# Minibinder interface on a Streptomyces peptidoglycan binding-like domain-containing protein

The binder covers a surface of strands and adjoining loops on a Streptomyces peptidoglycan binding-like domain-containing protein. It starts as a 63-residue design with two helices joined by a loop.

Target sequence: MEINRTLRTRATALAVGVTLLSGAAVVGTAGPAAAASGCNATYTSAKSFIEWRGEARIPAWSDGTYLSLNCSMQEGSSGAGVRALQLTLNKCYGESLDVDGDFGPRTRDALKRAQARERISVDGGYGPQTRNALTWYYKPVTAMGSDECSRL

Starting binder sequence: QEIFKYGASDFDSLEEYMAFIDRKMNDLILNDPEVRVPLELYERYLKLRREFDRRIEELRRAQ

Predicted structure:
Amino acid sequence: MEINRTLRTRATALAVGVTLLSGAAVVGTAGPAAAASGCNATYTSAKSFIEWRGEARIPAWSDGTYLSLNCSMQEGSSGAGVRALQLTLNKCYGESLDVDGDFGPRTRDALKRAQARERISVDGGYGPQTRNALTWYYKPVTAMGSDECSRL
Amino acid sequence: QEIFKYGASDFDSLEEYMAFIDRKMNDLILNDPEVRVPLELYERYLKLRREFDRRIEELRRAQ
């Protein structure tokens, strides 16, 4: 693959994507019911600092065509999003949950403690407010890097 | 000097470029709780990220 063609294509695609979402955020504004969707996937948030690169798994929703972080989880939920939350609660909030992908009472109570620490509503449910308030576990992409806990 | 950080040096400009792109992608998906991002766009972003990691490793190995 030619480097110049690849770089131009990537930049064009990113600019087009941003423009479409900025100028035509019609999909996002039309869907309060989509906002209530359960998290069934994860999003990889990447961060780069000088000589450190890391990734966090963030609960997400997808229908196979679109991806959104506007999703919820609560007691009774299951899946990869719950595992991502449990890992962050363990790594960044000092919890000792089984990372089993089952949102049980222990996960709910751990989430309540994290919500209290971040001074947001302590309801034991996961949604966009909690997502934005938590510090997430960023795993280094190299074995020499350090674990990081950081907001998105 | 800042111009070189953003466009003149392959290593420094690539690293700052990807940090900028990473922030833009995160801002895009986080700033509007109702936004839905085409999965194809996200997959292109991930491919770009992997190519960046490969290029940085090549430059470090050549040193």
């Amino acid at each position: 693959m030619e480097i110049n063609r690849t770089l131009r294509t990537r930049a064009t695609a990113l600019a087009v994507g941003v423009t479409l979402l900025s100028g035509a955020a019609v999909v996002g504004t039309a869907g309060p019911a989509a906002a209530a969707s359960g998290c069934n996937a994860t999003y990889t948030s990447a961060k780069s600092f000088i000589e450190w690169r890391g990734e966090a798994r963030i609960p997400a929703w997808s229908d196979g065509t679109y991806l959104s972080l506007n999703c919820s989880m609560q007691e009774g939920s299951s899946g990869a999003g719950v595992r991502a939350l449990q890992l962050t609660l363990n790594k960044c909030y000092g919890e000792s949950l089984d990372v089993d992908g089952d949102f049980g009472p222990r996960t709910r109570d751990a989430l309540k403690r994290a919500q209290a620490r971040e001074r947001i509503s302590v309801d034991g449910g996961y949604g966009p407010q909690t997502r934005n308030a938590l510090t997430w576990y960023y795993k280094p992409v190299t074995a020499m890097g350090s674990d990081e806990c950081s907001r998105l | 000097q800042e111009i070189f950080k953003y466009g003149a040096s392959d290593f420094d400009s690539l690293e700052e470029y990807m940090a900028f792109i990473d922030r833009k992608m995160n801002d895009l998906i986080l700033n509007d709780p109702e936004v839905r991002v085409p999965l194809e766009l996200y997959e292109r972003y991930l491919k770009l990220r992997r190519e960046f990691d490969r290029r940085i490793e090549e430059l470090r190995r050549a040193q």

All structures and binding effects here are model predictions, and experiments might show something different. Mutations are always in the binder, and each variant is compared with the parent sequence, meaning the best design up to that point.

## The helices and their connecting loop

The predicted outcome for p.Leu48Lys, p.Arg49Asp and p.Glu51Asp is a large loss. Binder Arg49 lies against target Ala46 and hydrogen-bonds to target Ser48, while the other two positions contribute little contact. A short acid may be a poor substitute for that long side chain, but the variant has no reliable pose to confirm this.

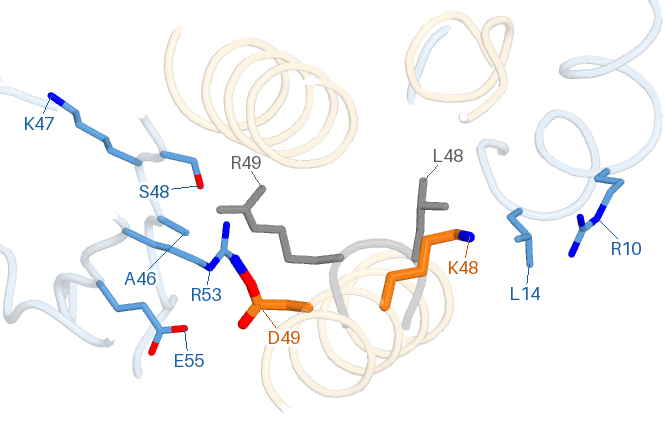
Binder p.Arg49Asp and p.Leu48Lys with target Ala46, Ser48, Arg53 and Glu55, showing old side chains in gray, new ones in orange and target residues in blue. In every panel, a dashed line is a polar contact in that particular model; the description keeps to bonds found in a majority of the models.

Together, p.Asp22Gly, p.Val37Tyr and p.Glu51Ile render the binder far less potent in the prediction. In the parent, Asp22 rests on target Ala46 and Val37 pairs its backbone with target Leu67. Glycine could loosen the first helix and tyrosine could crowd the loop, though the placement is too uncertain to tell.

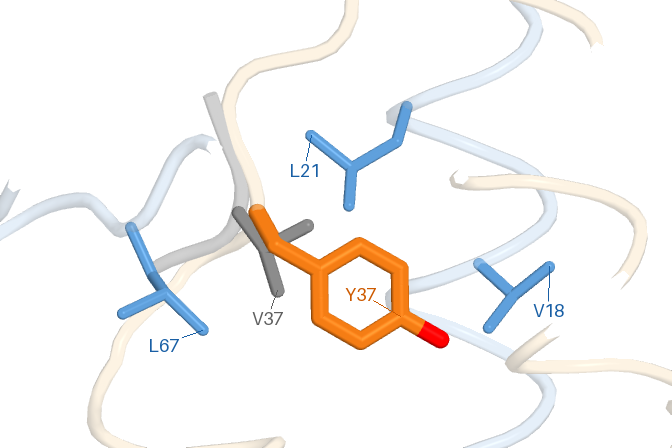
Binder p.Val37Tyr with target Val18, Leu21 and Leu67.

With p.Ile21Val and p.Val35Gly, the binder likely ranks above the parent sequence. Position 21 has no lasting target contact either way. Val35 only grazes the target, whereas Gly35 makes a backbone hydrogen bond to target Ser68, perhaps because glycine lets the loop turn more freely. As the pose shifts, binder Met25 reaches target Tyr43 and binder Arg36 reaches target Ser68. Both mutations enter the parent sequence.

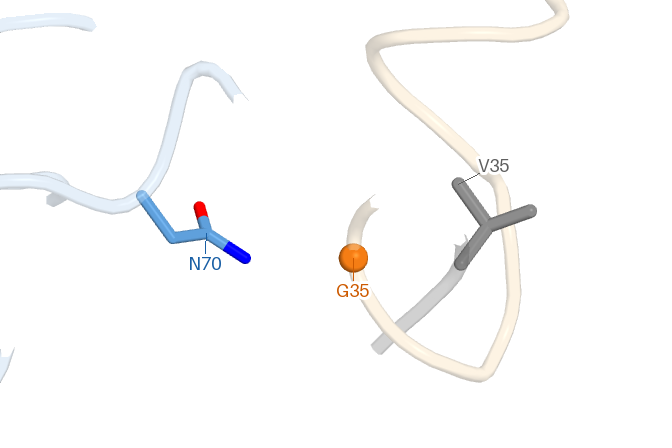
Binder p.Val35Gly with target Asn70, the old binder overlaid on the new pose.

## The helical face and the N-terminal segment

For p.Asp53Asn and p.Leu59Glu, the computed result is a wash. Neutral Asn53 gives up the salt bridge to target Arg53, and position 59 stays out of contact. The salt bridge seems dispensable in this parent, or new packing of binder Val37 on target Leu67 compensates.

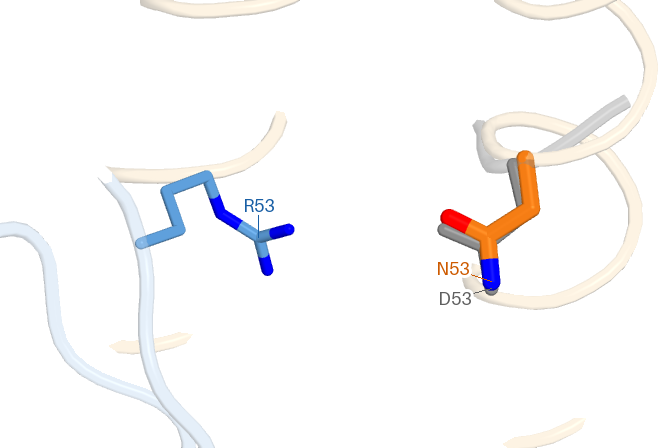
Binder p.Asp53Asn with target Arg53.

The set p.Phe4Ile, p.Ser9Met, p.Tyr45Phe and p.Glu51Asp leaves predicted potency about where it was. Ile4 brushes target Thr9 and Arg10, Phe45 drops tyrosine's faint contact with target Ala46, and positions 9 and 51 remain off the interface. Such marginal contacts appear to matter little.

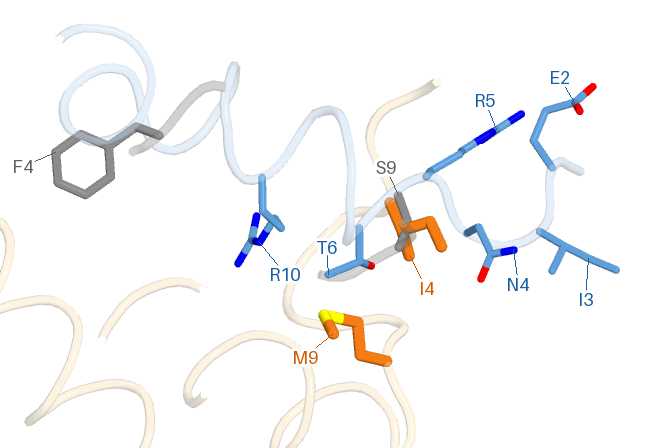
Binder p.Phe4Ile and p.Ser9Met with target residues Glu2 to Thr6 and Arg10, the old binder overlaid on the new pose.

With p.Asn26Gln and p.Phe52Tyr, the binder is expected to rank alongside the parent. The longer amide of Gln26 keeps the hydrogen bonds to target Tyr43 and Ser45 but misses the backbone of target Ala46. Tyr52 loses phenylalanine's packing against target Arg53, while binder Arg49 regains contact with target Ala46.

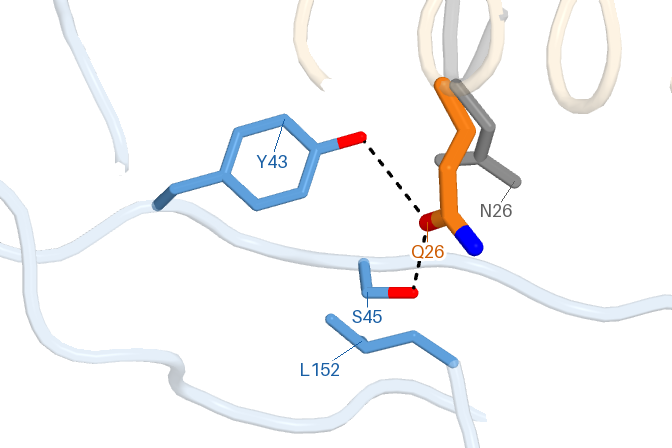
Binder p.Asn26Gln with target Tyr43, Ser45 and Leu152, the old binder overlaid on the new pose.

The modelled outcome for p.Met18Ala and p.Asn26Leu is neither gain nor loss. Leu26 trades asparagine's side-chain hydrogen bonds for nonpolar contact with target Tyr43 and Leu152, and Ala18 just reaches target Ser48. Binder Ile29 and Leu30 lose their own packing on Tyr43 and Leu152 of the target, which may cancel any benefit.

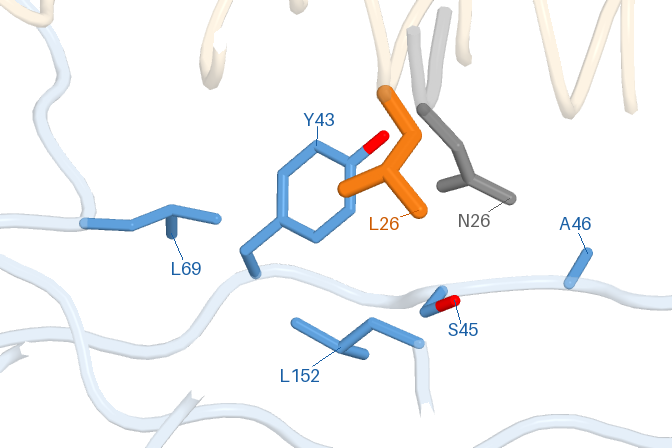
Binder p.Asn26Leu with target Tyr43, Ser45, Ala46 and Leu152.

Introducing p.Gln1Tyr and p.Ala19Lys makes the binder no more or less potent in the model. Position 1 stays clear of the target. Lys19 lies along target Ser48, which alanine scarcely reaches, and binder Asp22 gains a salt bridge to target Arg53. The contacts do not explain why these additions bring no benefit.

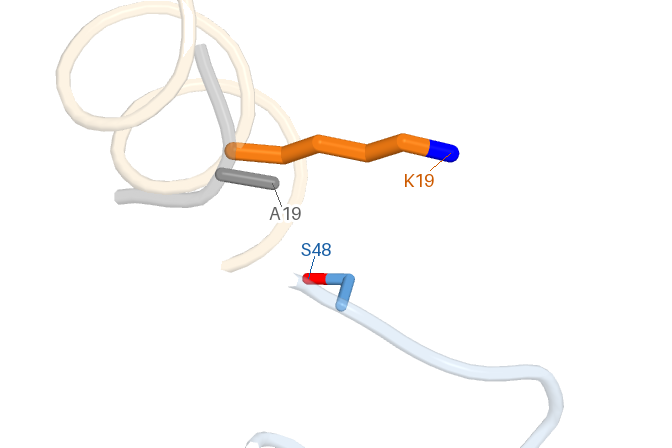
Binder p.Ala19Lys with target Ser48.

With p.Leu28Ala, p.Tyr45Trp and p.Asp53Asn, the binder probably ranks level with the parent. The larger ring of Trp45 covers target Thr44 and Ala46, while Asn53 forfeits the salt bridge to target Arg53. Position 28 makes no steady contact. Added packing may balance the lost charge pair.

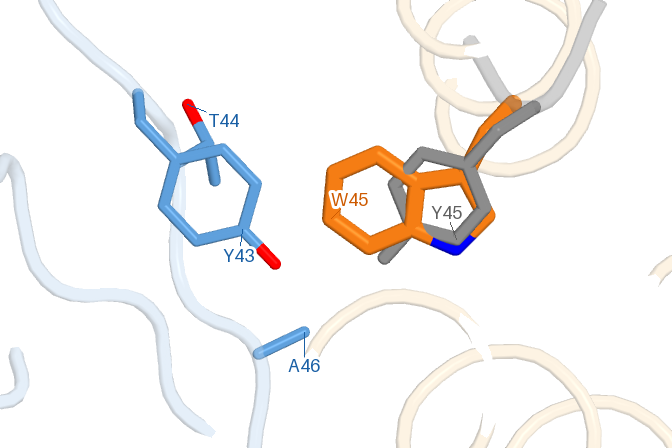
Binder p.Tyr45Trp with target Tyr43, Thr44 and Ala46.

## Along the target strand from Tyr43 to Ser48

The predicted outcome for p.Ala19Asp, p.Asn26Leu, p.Lys47Arg and p.Arg49Met is a gain. Leu26 again settles against target Tyr43 and Leu152. Met49 rests on target Thr44, giving up arginine's salt bridge to target Glu55 but also removing a positive charge beside target Arg53. Binder Asp22 now pairs with that target arginine. Asp19 only skims target Ser48, and Arg47 makes no lasting contact.

Nonpolar packing and reduced repulsion plausibly help, but no single mutation can take the credit, especially as Leu26 also appears in an earlier neutral variant. All four are carried forward.

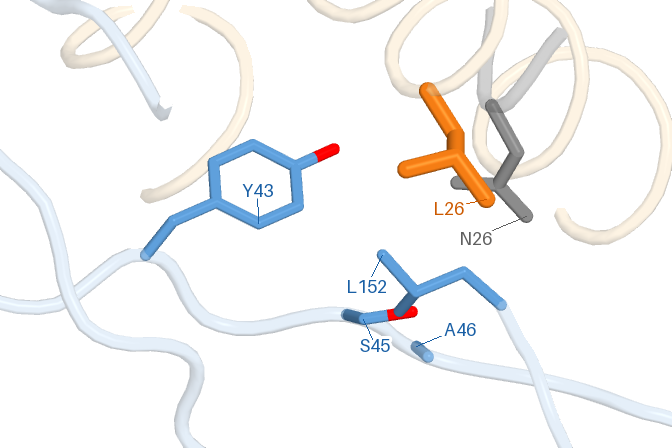
Binder p.Asn26Leu with target Tyr43, Ser45, Ala46 and Leu152.

In combination, p.Phe20Met, p.Asp22Met, p.Leu26Tyr and p.Met49Arg make the binder much less potent by prediction. Met22 cannot keep the salt bridge to target Arg53. Tyr26 loses leucine's packing on target Tyr43 and hardly meets target Leu152, suggesting that the ring fits poorly. Arg49 recovers its salt bridge to target Glu55, apparently too little to compensate, and position 20 stays off the interface.

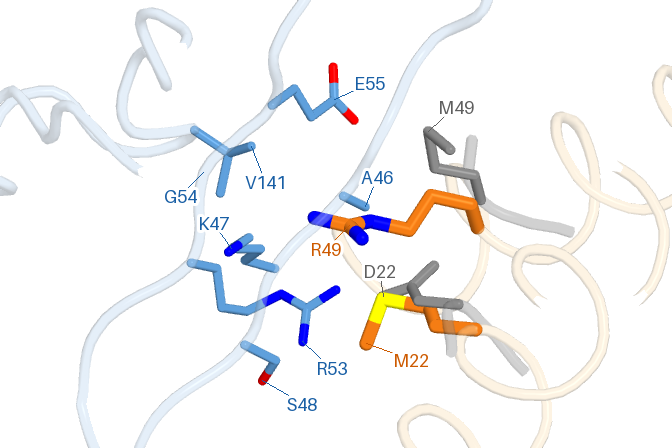
Binder p.Asp22Met and p.Met49Arg with target Ala46, Ser48, Arg53 and Glu55.

With p.Tyr6Pro, p.Met18Ala and p.Asn31Tyr, the binder is predicted to rank above the parent. Positions 6 and 31 have no steady target contact before or after, and Ala18, like the methionine, touches only lightly. The pose shifts, however, bringing binder Glu15 against target Ser48, Phe49 and Ile50. The smaller residue at 18 may let the helix approach, although it brings no gain in its earlier pairing. All three mutations join the parent sequence.

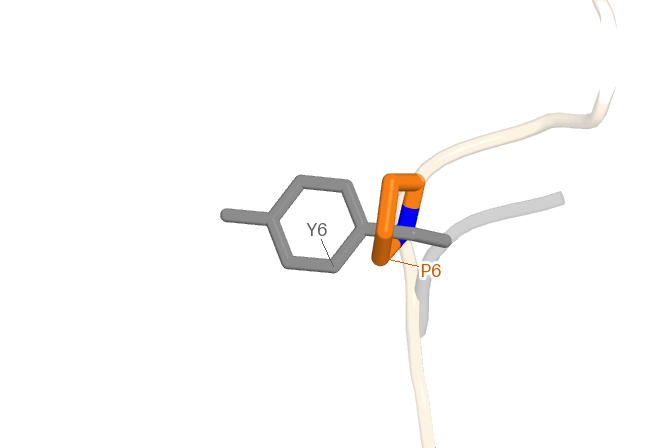
Binder p.Tyr6Pro, with the old binder overlaid on the new pose and no target residue close enough to draw.

## Around target Arg53 and the adjoining strand

The computed result for p.Lys5Arg, p.Tyr45Trp and p.Asp53Asn is a loss. Binder Asp53 forms a salt bridge with target Arg53 and lies against target Val141, despite the like charge of target Glu55 nearby. Asn53 replaces these contacts with hydrogen bonds to target Arg53 and Glu55. Neither Arg5 nor Trp45 engages the target, and binder Glu15 slips off target Phe49 and Ile50.

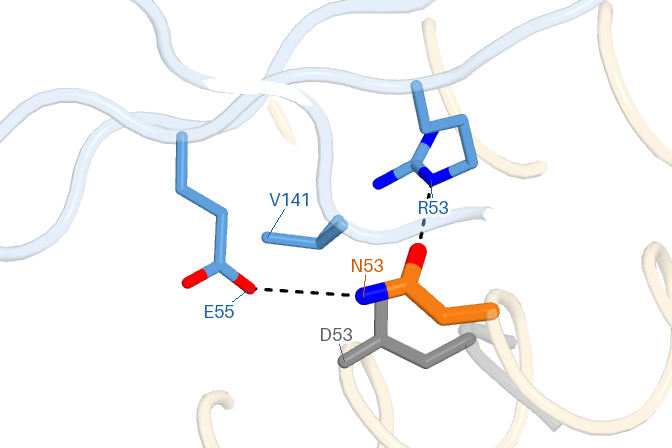
Binder p.Asp53Asn with target Arg53, Glu55 and Val141, the old binder overlaid on the new pose.

The pair p.Glu16Asp and p.Asp53Asn lowers the binder's predicted potency. Position 16 has no steady contact, so suspicion falls on Asn53, which again exchanges the salt bridge for hydrogen bonds. Binder Asp19 picks up a salt bridge to target Arg53, but binder Glu15 once more leaves target Phe49 and Ile50.

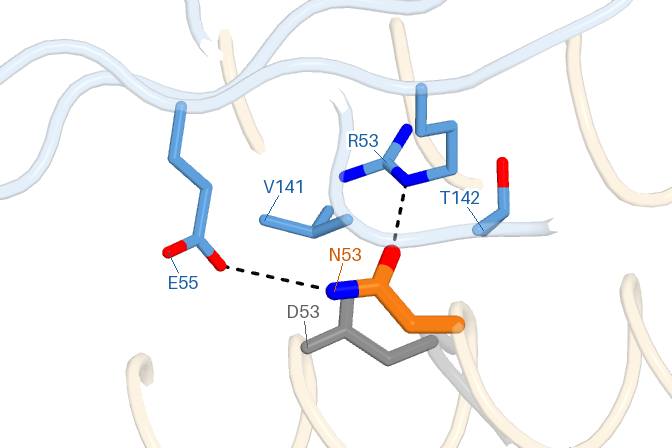
Binder p.Asp53Asn with target Arg53, Glu55, Val141 and Thr142, the old binder overlaid on the new pose.

With p.Leu26Phe, p.Pro38Tyr, p.Tyr42Val and p.Met49Leu, the binder likely ranks far below the parent. Three well-packed binder residues change at once: Leu26, Met49 and Tyr42, which lies on target Tyr43 and Leu67 and hydrogen-bonds to the backbone of target Thr44. Valine lacks both the ring and the hydroxyl, and replacing Pro38 may loosen the loop. No dependable pose emerges, so the cause remains open.

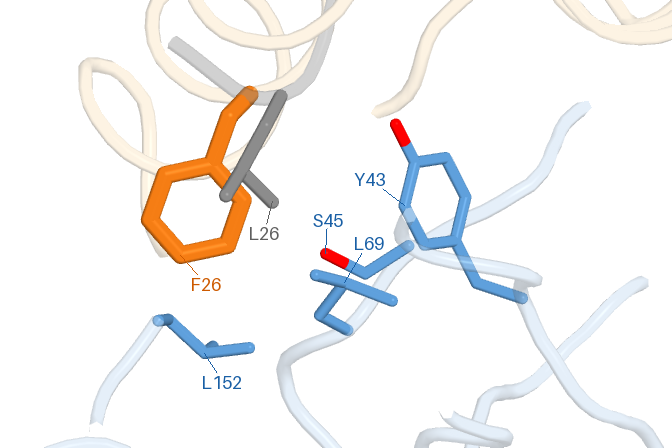
Binder p.Leu26Phe with target Tyr43, Ser45, Leu69 and Leu152, the variant overlaid on the parent's pose.

The predicted outcome for p.Tyr45Trp and p.Asp53Asn alone is a large loss. Trp45, like the tyrosine, only grazes the target, and Asn53 keeps just a hydrogen bond to target Arg53. Binder Glu15 loses its packing on target Ser48, Phe49 and Ile50. An earlier parent tolerates both mutations, so their cost seems to depend on the surrounding sequence and pose.

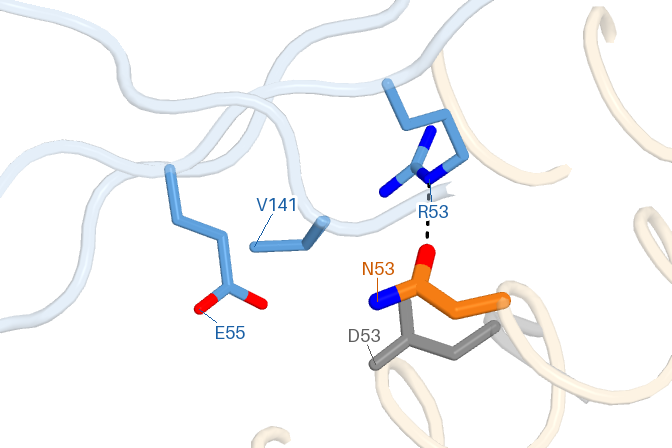
Binder p.Asp53Asn with target Arg53, Glu55 and Val141, the old binder overlaid on the new pose.

Combining p.Ile3Leu, p.Tyr45Trp and p.Asp53Asn renders the binder far less potent in the model. Leu3 stays out of contact, and Trp45 now rests on target Tyr43. That added packing apparently cannot offset losing the salt bridge at binder position 53 and the same three contacts of binder Glu15.

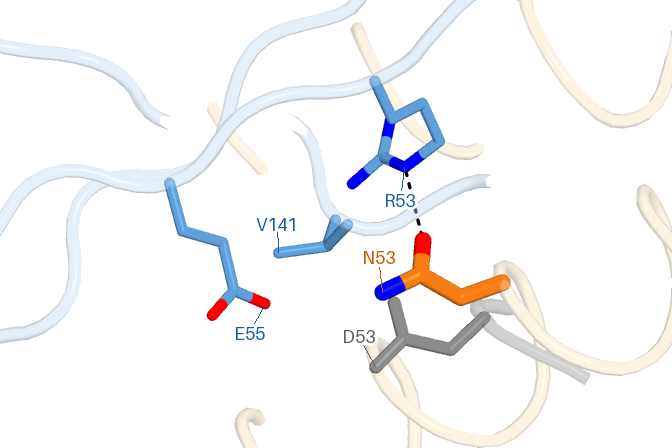
Binder p.Asp53Asn beside target Arg53, Glu55 and Val141, the old binder overlaid on the new pose.

With p.Leu41Asp, p.Met49Ala and p.Asp53Asn, the binder is expected to rank below the parent. Asp41 hardly meets the target, and Ala49 gives up methionine's packing on target Thr44 and Ala46. Asn53 again hydrogen-bonds to target Arg53 and Glu55 while binder Glu15 loses its packing. This recurring pattern suggests that Asp53 helps hold this parent's pose, although it is never mutated alone.

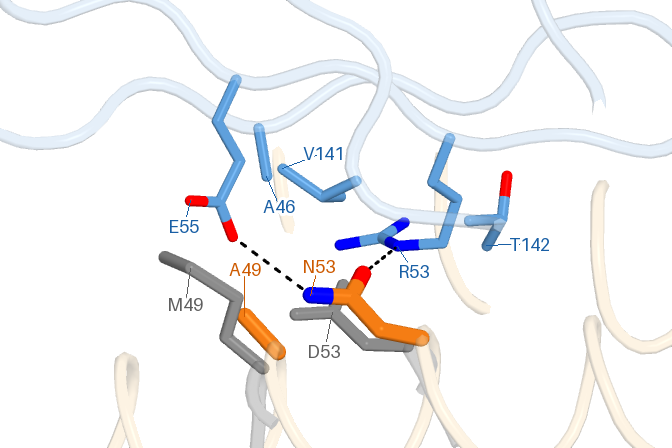
Binder p.Asp53Asn and p.Met49Ala with target Ala46, Arg53, Glu55 and Val141, the old binder overlaid on the new pose.

## The whole interface

The best design carries p.Tyr6Pro, p.Met18Ala, p.Ala19Asp, p.Ile21Val, p.Asn26Leu, p.Asn31Tyr, p.Val35Gly, p.Lys47Arg and p.Arg49Met. It is predicted to bind far better than the starting design, with a confidently modelled interface.

Final binder sequence: QEIFKPGASDFDSLEEYADFVDRKMLDLILYDPEGRVPLELYERYLRLMREFDRRIEELRRAQ

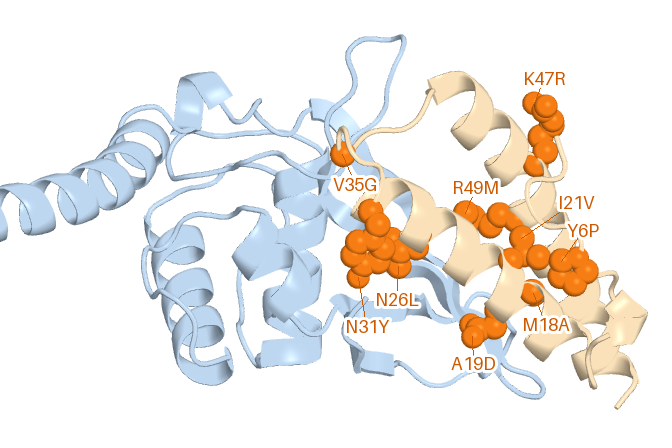
The final complex, with the target pale blue, the binder pale orange and side chains that differ from the start as orange spheres.

The predictions favor nonpolar cover for target Tyr43, Leu67, Leu69 and Leu152, shared among binder Met25, Leu26, Ile29, Leu30 and Tyr42. Beside this patch, they favor a long, uncharged residue such as binder Met49 over target Thr44 and Ala46. The binder loop contributes backbone hydrogen bonds, from Gly35, Val37 and Leu39 to target Ser68, Leu67 and Thr65 respectively.

Around target Arg53, the favored design places acids at binder positions 22 and 53. It also keeps binder Glu15 against target Ser48 through Ile50, with a small alanine nearby at binder position 18.

Changes to avoid, judging from variants that always combine mutations, are aromatic rings at binder position 26, a small residue in place of Tyr42, short side chains at 49, and removal of the charge at 22. Once binder Glu15 is seated, the predictions also favor keeping aspartate at 53 over asparagine.